# Mutating a minibinder against a DUF6314 domain-containing protein

Target, a DUF6314 domain-containing protein from Rhodobacterales: MMLTAEDFLGDWQISREISDFRLKQTGTLEGRARFVQENGCVHYAEAGTLRFAGGAPLTAERRYLWTFTDGEVLVAYDDGAPFHSFAIAETVQATPHLCGEDMYHGTYLFGSFPDWEVLWSVKGPRKDYRSVTRYRRA

Starting binder: DDGDDINRITVPIDDRETLTLPLPKDDINDVTITFEDDEIIVLVNGDPVVILEIADIRKFRVTVSKDDDGTDLLRVELTRDELQ

Co-folded model of the target and the binder:
Amino acid sequence: MMLTAEDFLGDWQISREISDFRLKQTGTLEGRARFVQENGCVHYAEAGTLRFAGGAPLTAERRYLWTFTDGEVLVAYDDGAPFHSFAIAETVQATPHLCGEDMYHGTYLFGSFPDWEVLWSVKGPRKDYRSVTRYRRA
Amino acid sequence: DDGDDINRITVPIDDRETLTLPLPKDDINDVTITFEDDEIIVLVNGDPVVILEIADIRKFRVTVSKDDDGTDLLRVELTRDELQ
């Protein structure tokens, strides 16, 4: 499987399902993501409406930097601090990310590209949740 | 509305994330923000209107502003400790 930055550039519709096992709640995010190439990096930005069980909707936004190099993607927070990396493959586990006592395990599913998914499992003393984010071209 | 209105929102965040929500009151004289036990509690005129449960927050900034339509908005910027 061969994907490059050009395959991701532009606008995506996103749908995210969140299962929080600590608080026994589920939530959804519906929105959009955009990849823009600037200054040798690909800037990722997403925004959407976040809603948990019966709660008022929130607008949620977040940003990352993606760097494509030799069949690998390095993902950083928007200040450049490292988050994780993954190889380009139909199914790939990202490098685990440790933040304090919280462990993040991510999986990227590209086998039906341009439809793709990202799964996260996060566990720590005060976190126990999973999410699935589904991407499709806008 | 006992079962359908919830002032408690759980947000599983670990990076820089900006949350924006409209404030529900028309006559806003006072906005107080407290943070205890991984909860950001927003009080308008002394009444709790939003509780955000956000585990592992290291730093946050809260502002109140108006959108183009004049709606009061609460904007919460969340950051991780490796940023400061």
């Amino acid at each position: 499987m061969m994907l490059t930055a050009e395959d991701f550039l532009g606008d995506w519709q996103i749908s995210r399902e969140i299962s929080d096992f600590r608080l026994k709640q589920t939530g959804t995010l519906e929105g959009r993501a955009r990849f823009v190439q600037e200054n040798g990096c690909v800037h990722y930005a997403e925004a959407g409406t976040l809603r948990f069980a019966g709660g008022a909707p929130l607008t949620a936004e977040r940003r990352y930097l993606w760097t494509f190099t030799d069949g690998e993607v390095l993902v950083a927070y928007d200040d450049g601090a490292p988050f994780h990396s993954f190889a380009i493959a139909e199914t790939v586990q990202a490098t685990p990310h440790l933040c304090g006592e919280d462990m993040y395990h991510g999986t990227y599913l590209f086998g039906s590209f341009p439809d793709w998914e990202v799964l996260w499992s996060v566990k720590g003393p005060r976190k126990d949740y999973r999410s699935v984010t589904r991407y499709r071209r806008a | 509305d006992d079962g359908d209105d919830i002032n408690r929102i759980t947000v599983p965040i670990d990076d820089r994330e900006t949350l924006t929500l409209p404030l529900p009151k028309d006559d806003i004289n006072d906005v107080t923000i407290t943070f205890e036990d991984d909860e950001i509690i927003v009080l308008v005129n002394g009444d709790p209107v939003v509780i955000l449960e956000i585990a592992d927050i290291r730093k946050f900034r809260v502002t109140v502003s108006k959108d183009d339509d004049g709606t009061d908005l609460l904007r919460v910027e969340l950051t991780r400790d490796e940023l400061q």

Nothing here is measured: all structures and effects on binding are computed predictions.

## 1. P12T and R16H

Two binder loop residues change. P12 rests against target I18, F52 and Y129, and R16 forms a salt bridge with target D79. Carrying both mutations, the binder is predicted to bind worse than the parent sequence. It has no reliable placement, perhaps because threonine loosens the loop or because histidine, mostly neutral, replaces a positive charge.

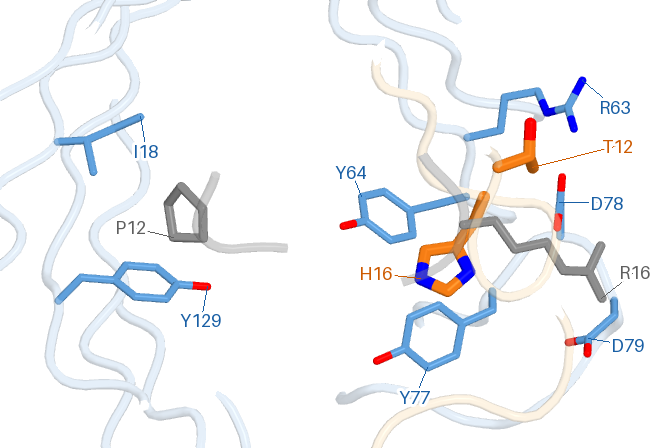
R16H and P12T near target I18, D79 and Y129, with old side chains gray, new ones orange and target residues blue. Each close-up shows one of several predicted models, with close polar atoms joined by dashes; a bond that most other predictions lack is treated as absent in the text.

## 2. R16E and L52E

Binder R16 pairs with target D79, while binder strand residue L52 has no lasting target contact. Honestly, this mutant looks like a step backward in the prediction. Its position is uncertain. Glutamate at 16 could repel D79, and a charge at 52 could disturb the binder's own fold.

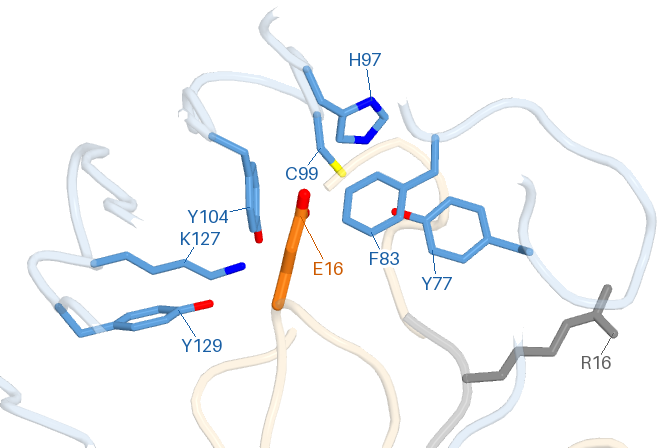
R16E laid onto the parent's pose, with target Y77, H97, C99 and Y104.

## 3. I9L and E53D

Both sites lie in binder strands: I9 leans on target L58, and E53 has no regular partner. With these mutations, predicted affinity holds steady. L9 reaches target F52 as well as L58, and D53 pairs with target R22. Binder P12 loses target I18 and binder L19 loses L58, so gains and losses may cancel. The parent sequence stays.

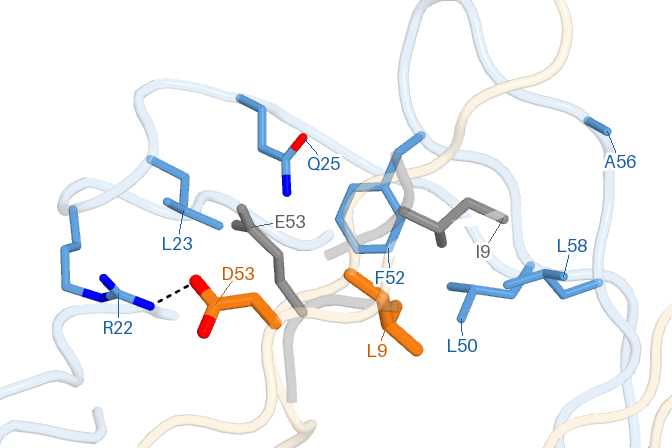
I9L and E53D with target R22, F52 and L58.

## 4. D15V and L21I

Binder loop residue D15 lies against target Y77, and strand residue L21 grazes target L58. Introduced into the binder, D15V and L21I compromise predicted affinity. No clear binding mode emerges. Valine may remove a useful polar group at 15, though isoleucine's different branching could also matter.

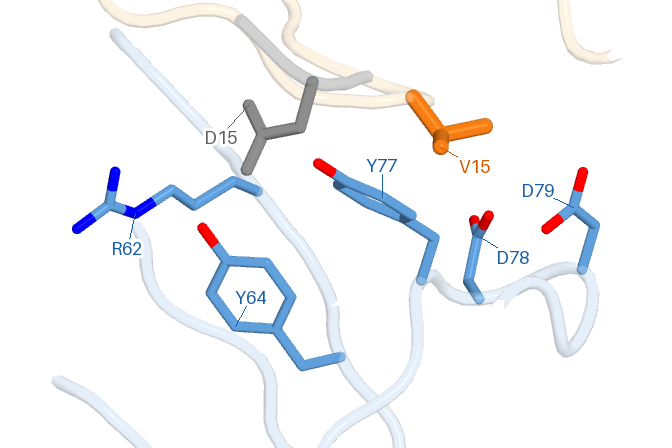
D15V with target R62, Y64 and Y77.

## 5. T18F and L52D

Binder T18 shares a backbone hydrogen bond with target E61, joining strand to strand, while binder L52 has no consistent target contact. Here's what the pair does: it lowers predicted affinity. The model cannot place this mutant with confidence. Phenylalanine could keep a backbone bond in principle, so its bulk or the acid at 52 may be responsible.

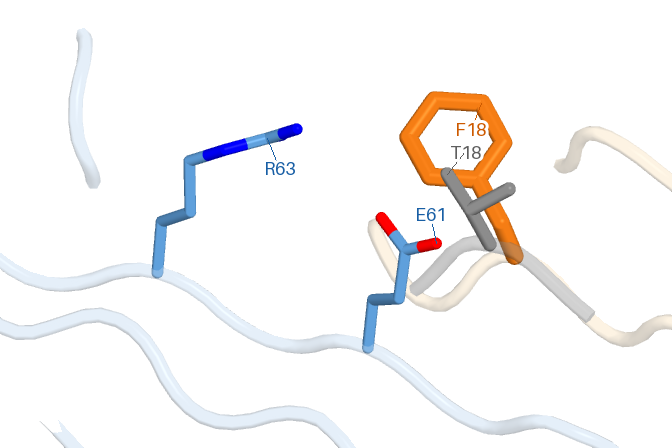
T18F with target E61 and R63.

## 6. P12V and L21Y

Binder P12 sits against target I18, F52 and Y129, and binder L21 just brushes target L58. Carrying P12V and L21Y, the binder is expected to bind worse than the parent sequence. Its pose is unresolved. Valine is nonpolar but lacks proline's backbone constraint, and tyrosine may be too large at 21.

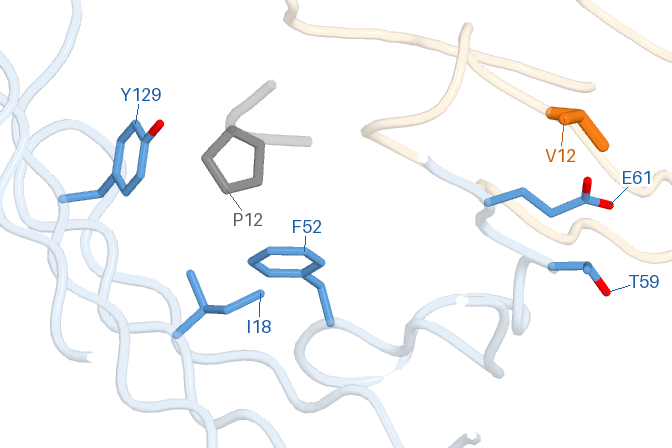
P12V laid onto the parent's pose, with target I18, F52 and Y129.

## 7. E17L and L52D

Binder strand residue E17 skims target A60, E61 and R62, and binder L52 has no stable contact across the interface. As modelled, this mutant looks like a setback. It finds no dependable pose. All three mutants with an acid at 52 fare poorly, which casts suspicion there and leaves E17L hard to judge.

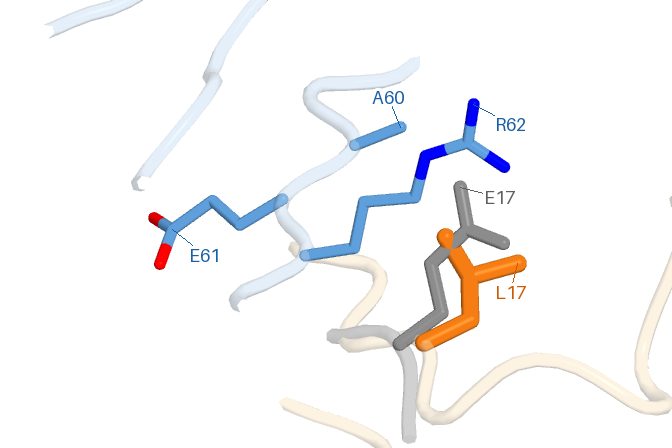
E17L with target A60, E61 and R62.

## 8. P12L and D38W

Binder P12 meets target I18, F52 and Y129, and binder loop residue D38 forms a salt bridge with target R126. With these two mutations, computed affinity falls. The binding mode is unclear. Tryptophan cannot retain the charge pair, but losing the proline could equally explain the result.

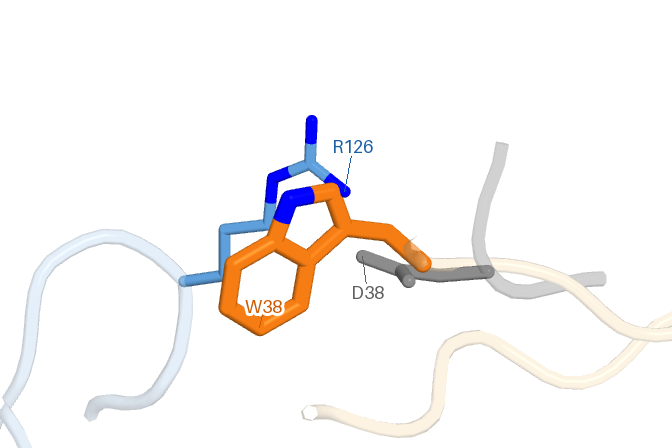
D38W laid onto the parent's pose, with target R126.

## 9. D14Q and E17R

Binder loop residue D14 hydrogen-bonds to target Y129, and binder E17 lightly touches target A60, E61 and R62. Together, D14Q and E17R give a weaker predicted affinity. The placement is too uncertain for contacts to be read. Arginine might repel R62, and the mutations also make the binder more positive near a target with several basic residues.

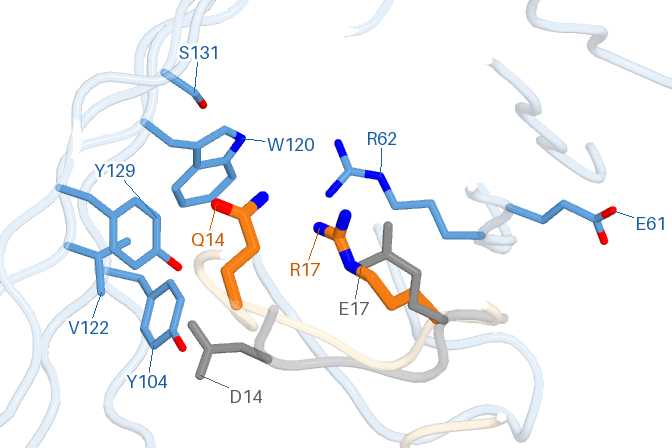
D14Q and E17R with target E61, R62 and Y129.

## 10. P12L and A55Q

Binder P12 contacts target I18, F52 and Y129, while binder loop residue A55 nestles against target R126. The pair lowers predicted affinity. Again no convincing pose appears. P12L now fares badly with two different partners, hinting that the proline matters, although glutamine could also crowd R126.

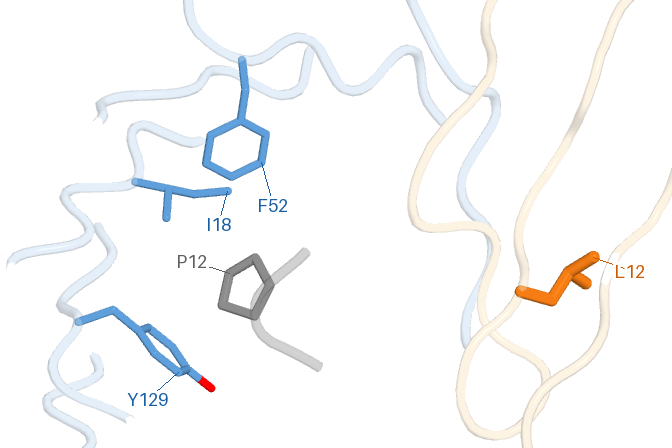
P12L laid onto the parent's pose, with target I18, F52 and Y129.

## 11. R16K and D56A

Binder R16 pairs with target D79, and binder loop residue D56 sits near the like charge of target D102. Carrying R16K and D56A, the binder is predicted to bind like the parent sequence, which stays in place. K16 bridges to target D78, and A56 grazes target R126 and K127. Binder R80 leaves target C99 and pairs with D79. Keeping a positive charge at 16 seems sufficient, and removing the acid at 56 brings no evident gain.

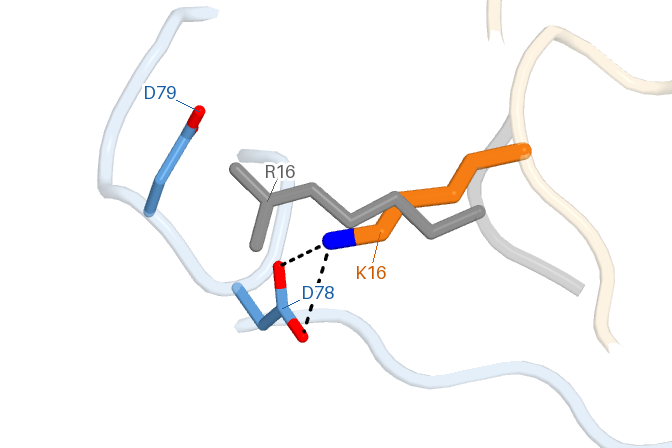
R16K with target D78 and D79.

## 12. D15W and L83Y

Two binder loop residues change: D15 touches target Y77, and L83 touches target D79. Honestly, the mutant looks like a step down in predicted binding. It has no well-defined position on the target. Tryptophan, like valine, removes the acid at 15, and either new ring may be hard to accommodate.

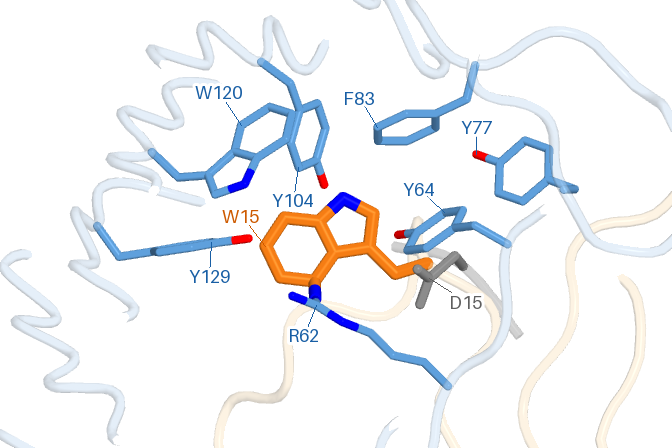
D15W with target R62, Y64 and Y77.

## 13. D15E and E17I

Binder D15 rests on target Y77, and binder E17 makes glancing contact with target A60, E61 and R62. With these mutations, predicted affinity rises, and the mutant becomes the parent sequence.

E15 hydrogen-bonds to Y77 and lies against target C99, while I17 only brushes A60 and E61. Binder D14 loses its bond to target Y129, and binder A55 leaves target R126. Glutamate plausibly helps by keeping the charge and adding reach, while isoleucine generally suits strands. Their shares cannot be separated.

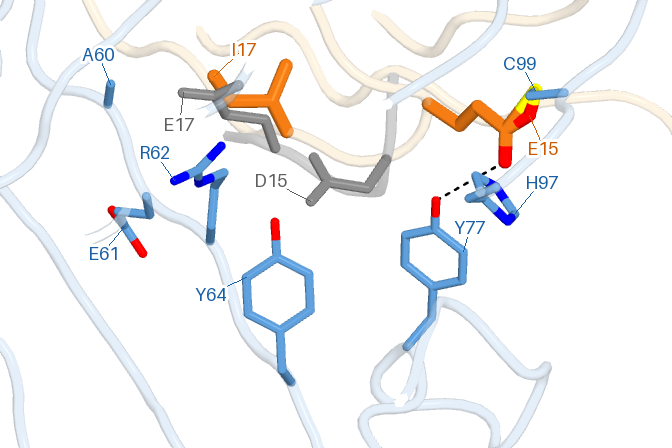
D15E and E17I with target A60, E61, Y77 and C99.

## 14. R8Q and L19Y

Binder strand residue R8 has no persistent target contact, while L19, on the next strand, lies over target L58 and A60. Introduced together, R8Q and L19Y reduce predicted affinity. The mutant cannot be positioned reliably. A large ring with a hydroxyl may fit this nonpolar patch less well than leucine.

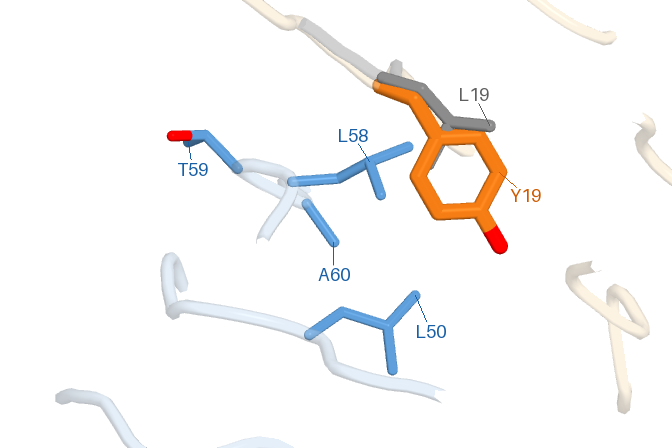
L19Y with target L50, L58 and A60.

## 15. I9E and R80L

Binder I9 contacts target L58, and binder loop residue R80 now lies along target Y77 and C99. Here's what the mutations do: they lower predicted affinity. E9 still meets L58, but L80 merely grazes target K127. The likely costs are a charge against a nonpolar surface and the loss of arginine's contacts.

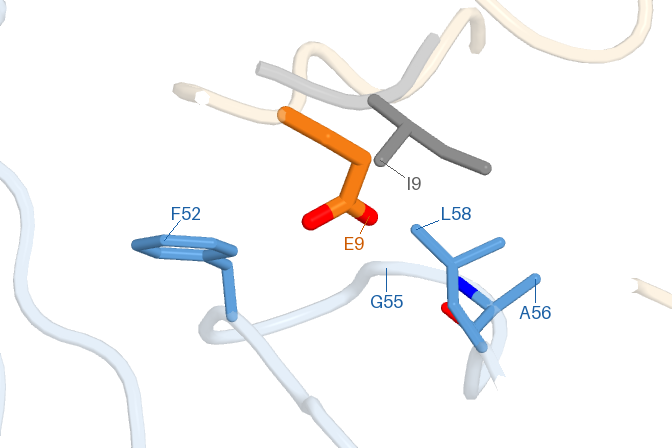
I9E with target F52, A56 and L58.

## 16. P12K and E15Q

Binder P12 rests on target F52 and Y129, and binder E15 bonds to target Y77 and touches C99. Carrying P12K and E15Q, the binder is predicted to bind far worse than the parent sequence. No trustworthy pose remains. Lysine brings a flexible, charged side chain to an aromatic patch while glutamine removes the charge at 15, and either could be costly.

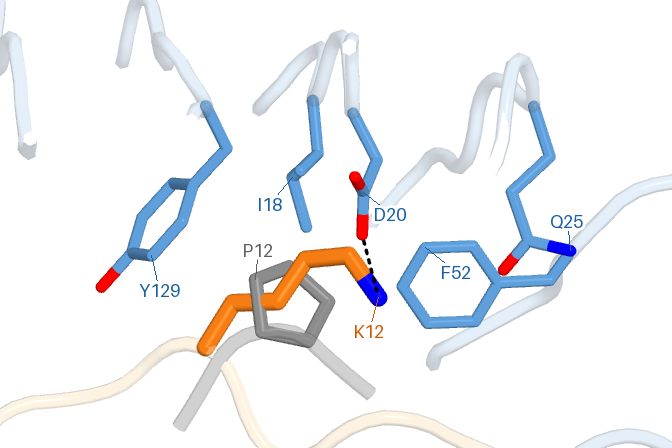
P12K with target I18, F52 and Y129.

## 17. I13D and I54D

Both isoleucines sit in binder loops. I13 skims target Y104, K127 and Y129, and I54 has no regular target contact. This mutant looks like an improvement in the prediction, and it becomes the parent sequence.

The binder shifts on the target. Both aspartates form salt bridges with K127, and D54 also lies against and pairs with target R126. Binder N7 gains contact with target L58, binder T10 meets K127, and binder R8 forms a backbone hydrogen bond with target Q25. Both new acids approach target D102 as binder D56 moves away from it. Attraction to the two basic residues probably outweighs that repulsion.

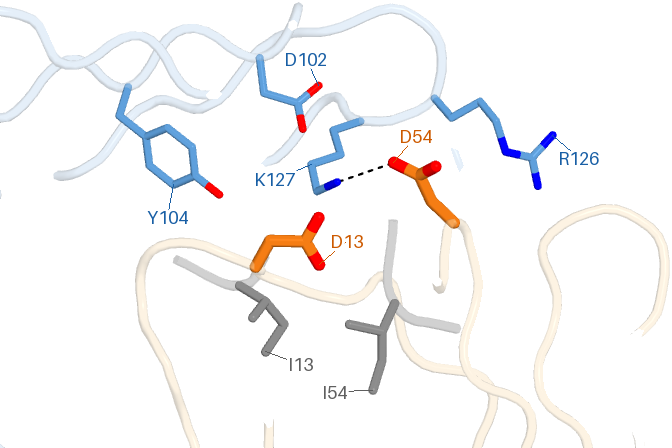
I13D and I54D with target D102, R126 and K127, the old binder laid onto the new pose.

## 18. F35K and D81K

Neither binder F35, in a strand, nor binder D81, in a loop, has a sustained target contact. With the two lysines, predicted affinity rises sharply, and this mutant is the new parent sequence.

K35 makes no lasting target contact, and K81 only grazes target D79. Binder D13 settles against target C99 and D102 and gains a backbone hydrogen bond with Y104, while binder D14 loses its contacts with target Y77 and H97. Reversing a charge near D79 may help, but the contacts do not explain so large a gain.

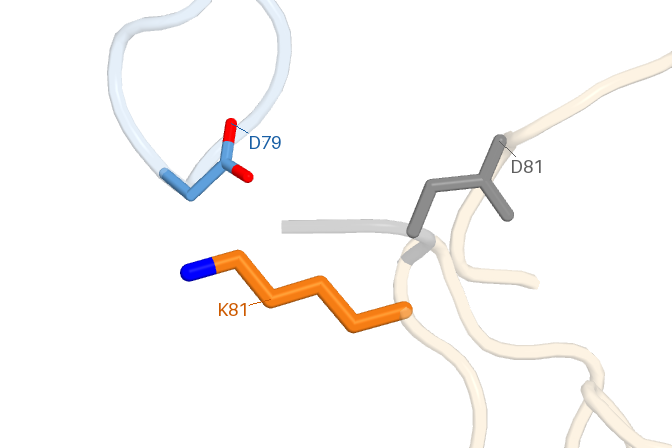
D81K with target D79.

## 19. I9L and E15Q

Binder I9 now rests on target F52. Binder E15 forms a salt bridge with target R62, hydrogen-bonds to Y64 and lies against Y64 and Y77. Introduced into the binder, I9L and E15Q severely compromise predicted affinity.

L9 keeps the F52 contact. Q15 hydrogen-bonds to R62 and Y64 and still touches Y77, but the salt bridge is gone. Binder D13 also loses its close fit against target D102, as does binder R80 against target D79. The missing charge is the likelier cause, since I9L appears in the neutral mutant 3 and E15Q in both steep declines, though neither is tested alone.

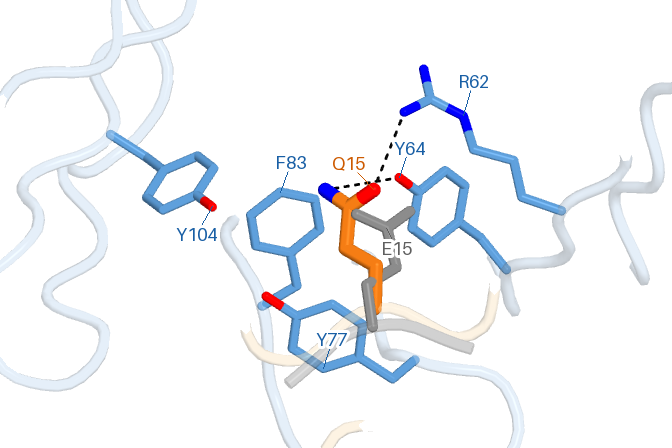
E15Q with target R62, Y64 and Y77.

## The best design and what the target favors

Mutant 18 is the best design, carrying I13D, D15E, E17I, F35K, I54D and D81K. It is predicted to bind far better than the starting binder, with a confidently modelled interface.

Final sequence: DDGDDINRITVPDDERITLTLPLPKDDINDVTITKEDDEIIVLVNGDPVVILEDADIRKFRVTVSKDDDGTDLLRVELTRKELQ

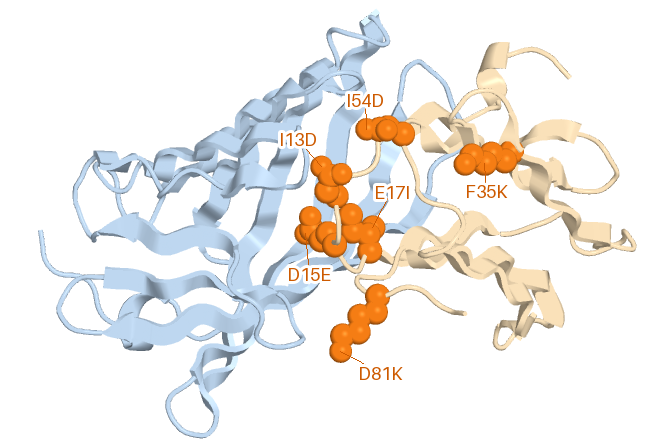
The final complex, with the target pale blue, the binder pale orange and side chains that differ from the start as orange spheres.

The predictions favor a strand pairing flanked by nonpolar contacts and matched charges, though all mutations come in pairs, so single-position preferences remain inferences. Binder T18 and T20 join the backbone of target E61 and T59. Binder I9, L19 and L21 cover target F52, A60 and L58, where medium-sized aliphatic side chains seem suitable. Binder I17 lies against target R62, and binder T10 hydrogen-bonds to target D20 and touches K127 and Y129.

The target's basic residues favor acids on the binder: E15 for R62, D13 and D54 for K127, D38 for R126 and E53 for R22. Position 15 gives the clearest signal, with glutamate also reaching target Y64 and Y77. Target D78 and D79 favor positive partners, supplied by binder R16 and R80, and lysine appears tolerated at 16. The lysines at binder 35 and 81 accompany the largest predicted gain and are worth keeping, although their role is unclear.

The predictions argue against removing the charge at binder 15 or 16, putting acids at 9 or 52, and placing large rings at 18, 19 or 21. They also favor keeping binder P12. It has no notable target contact in the final model, but every mutant replacing it in the earlier pose fares worse, possibly because it shapes the loop.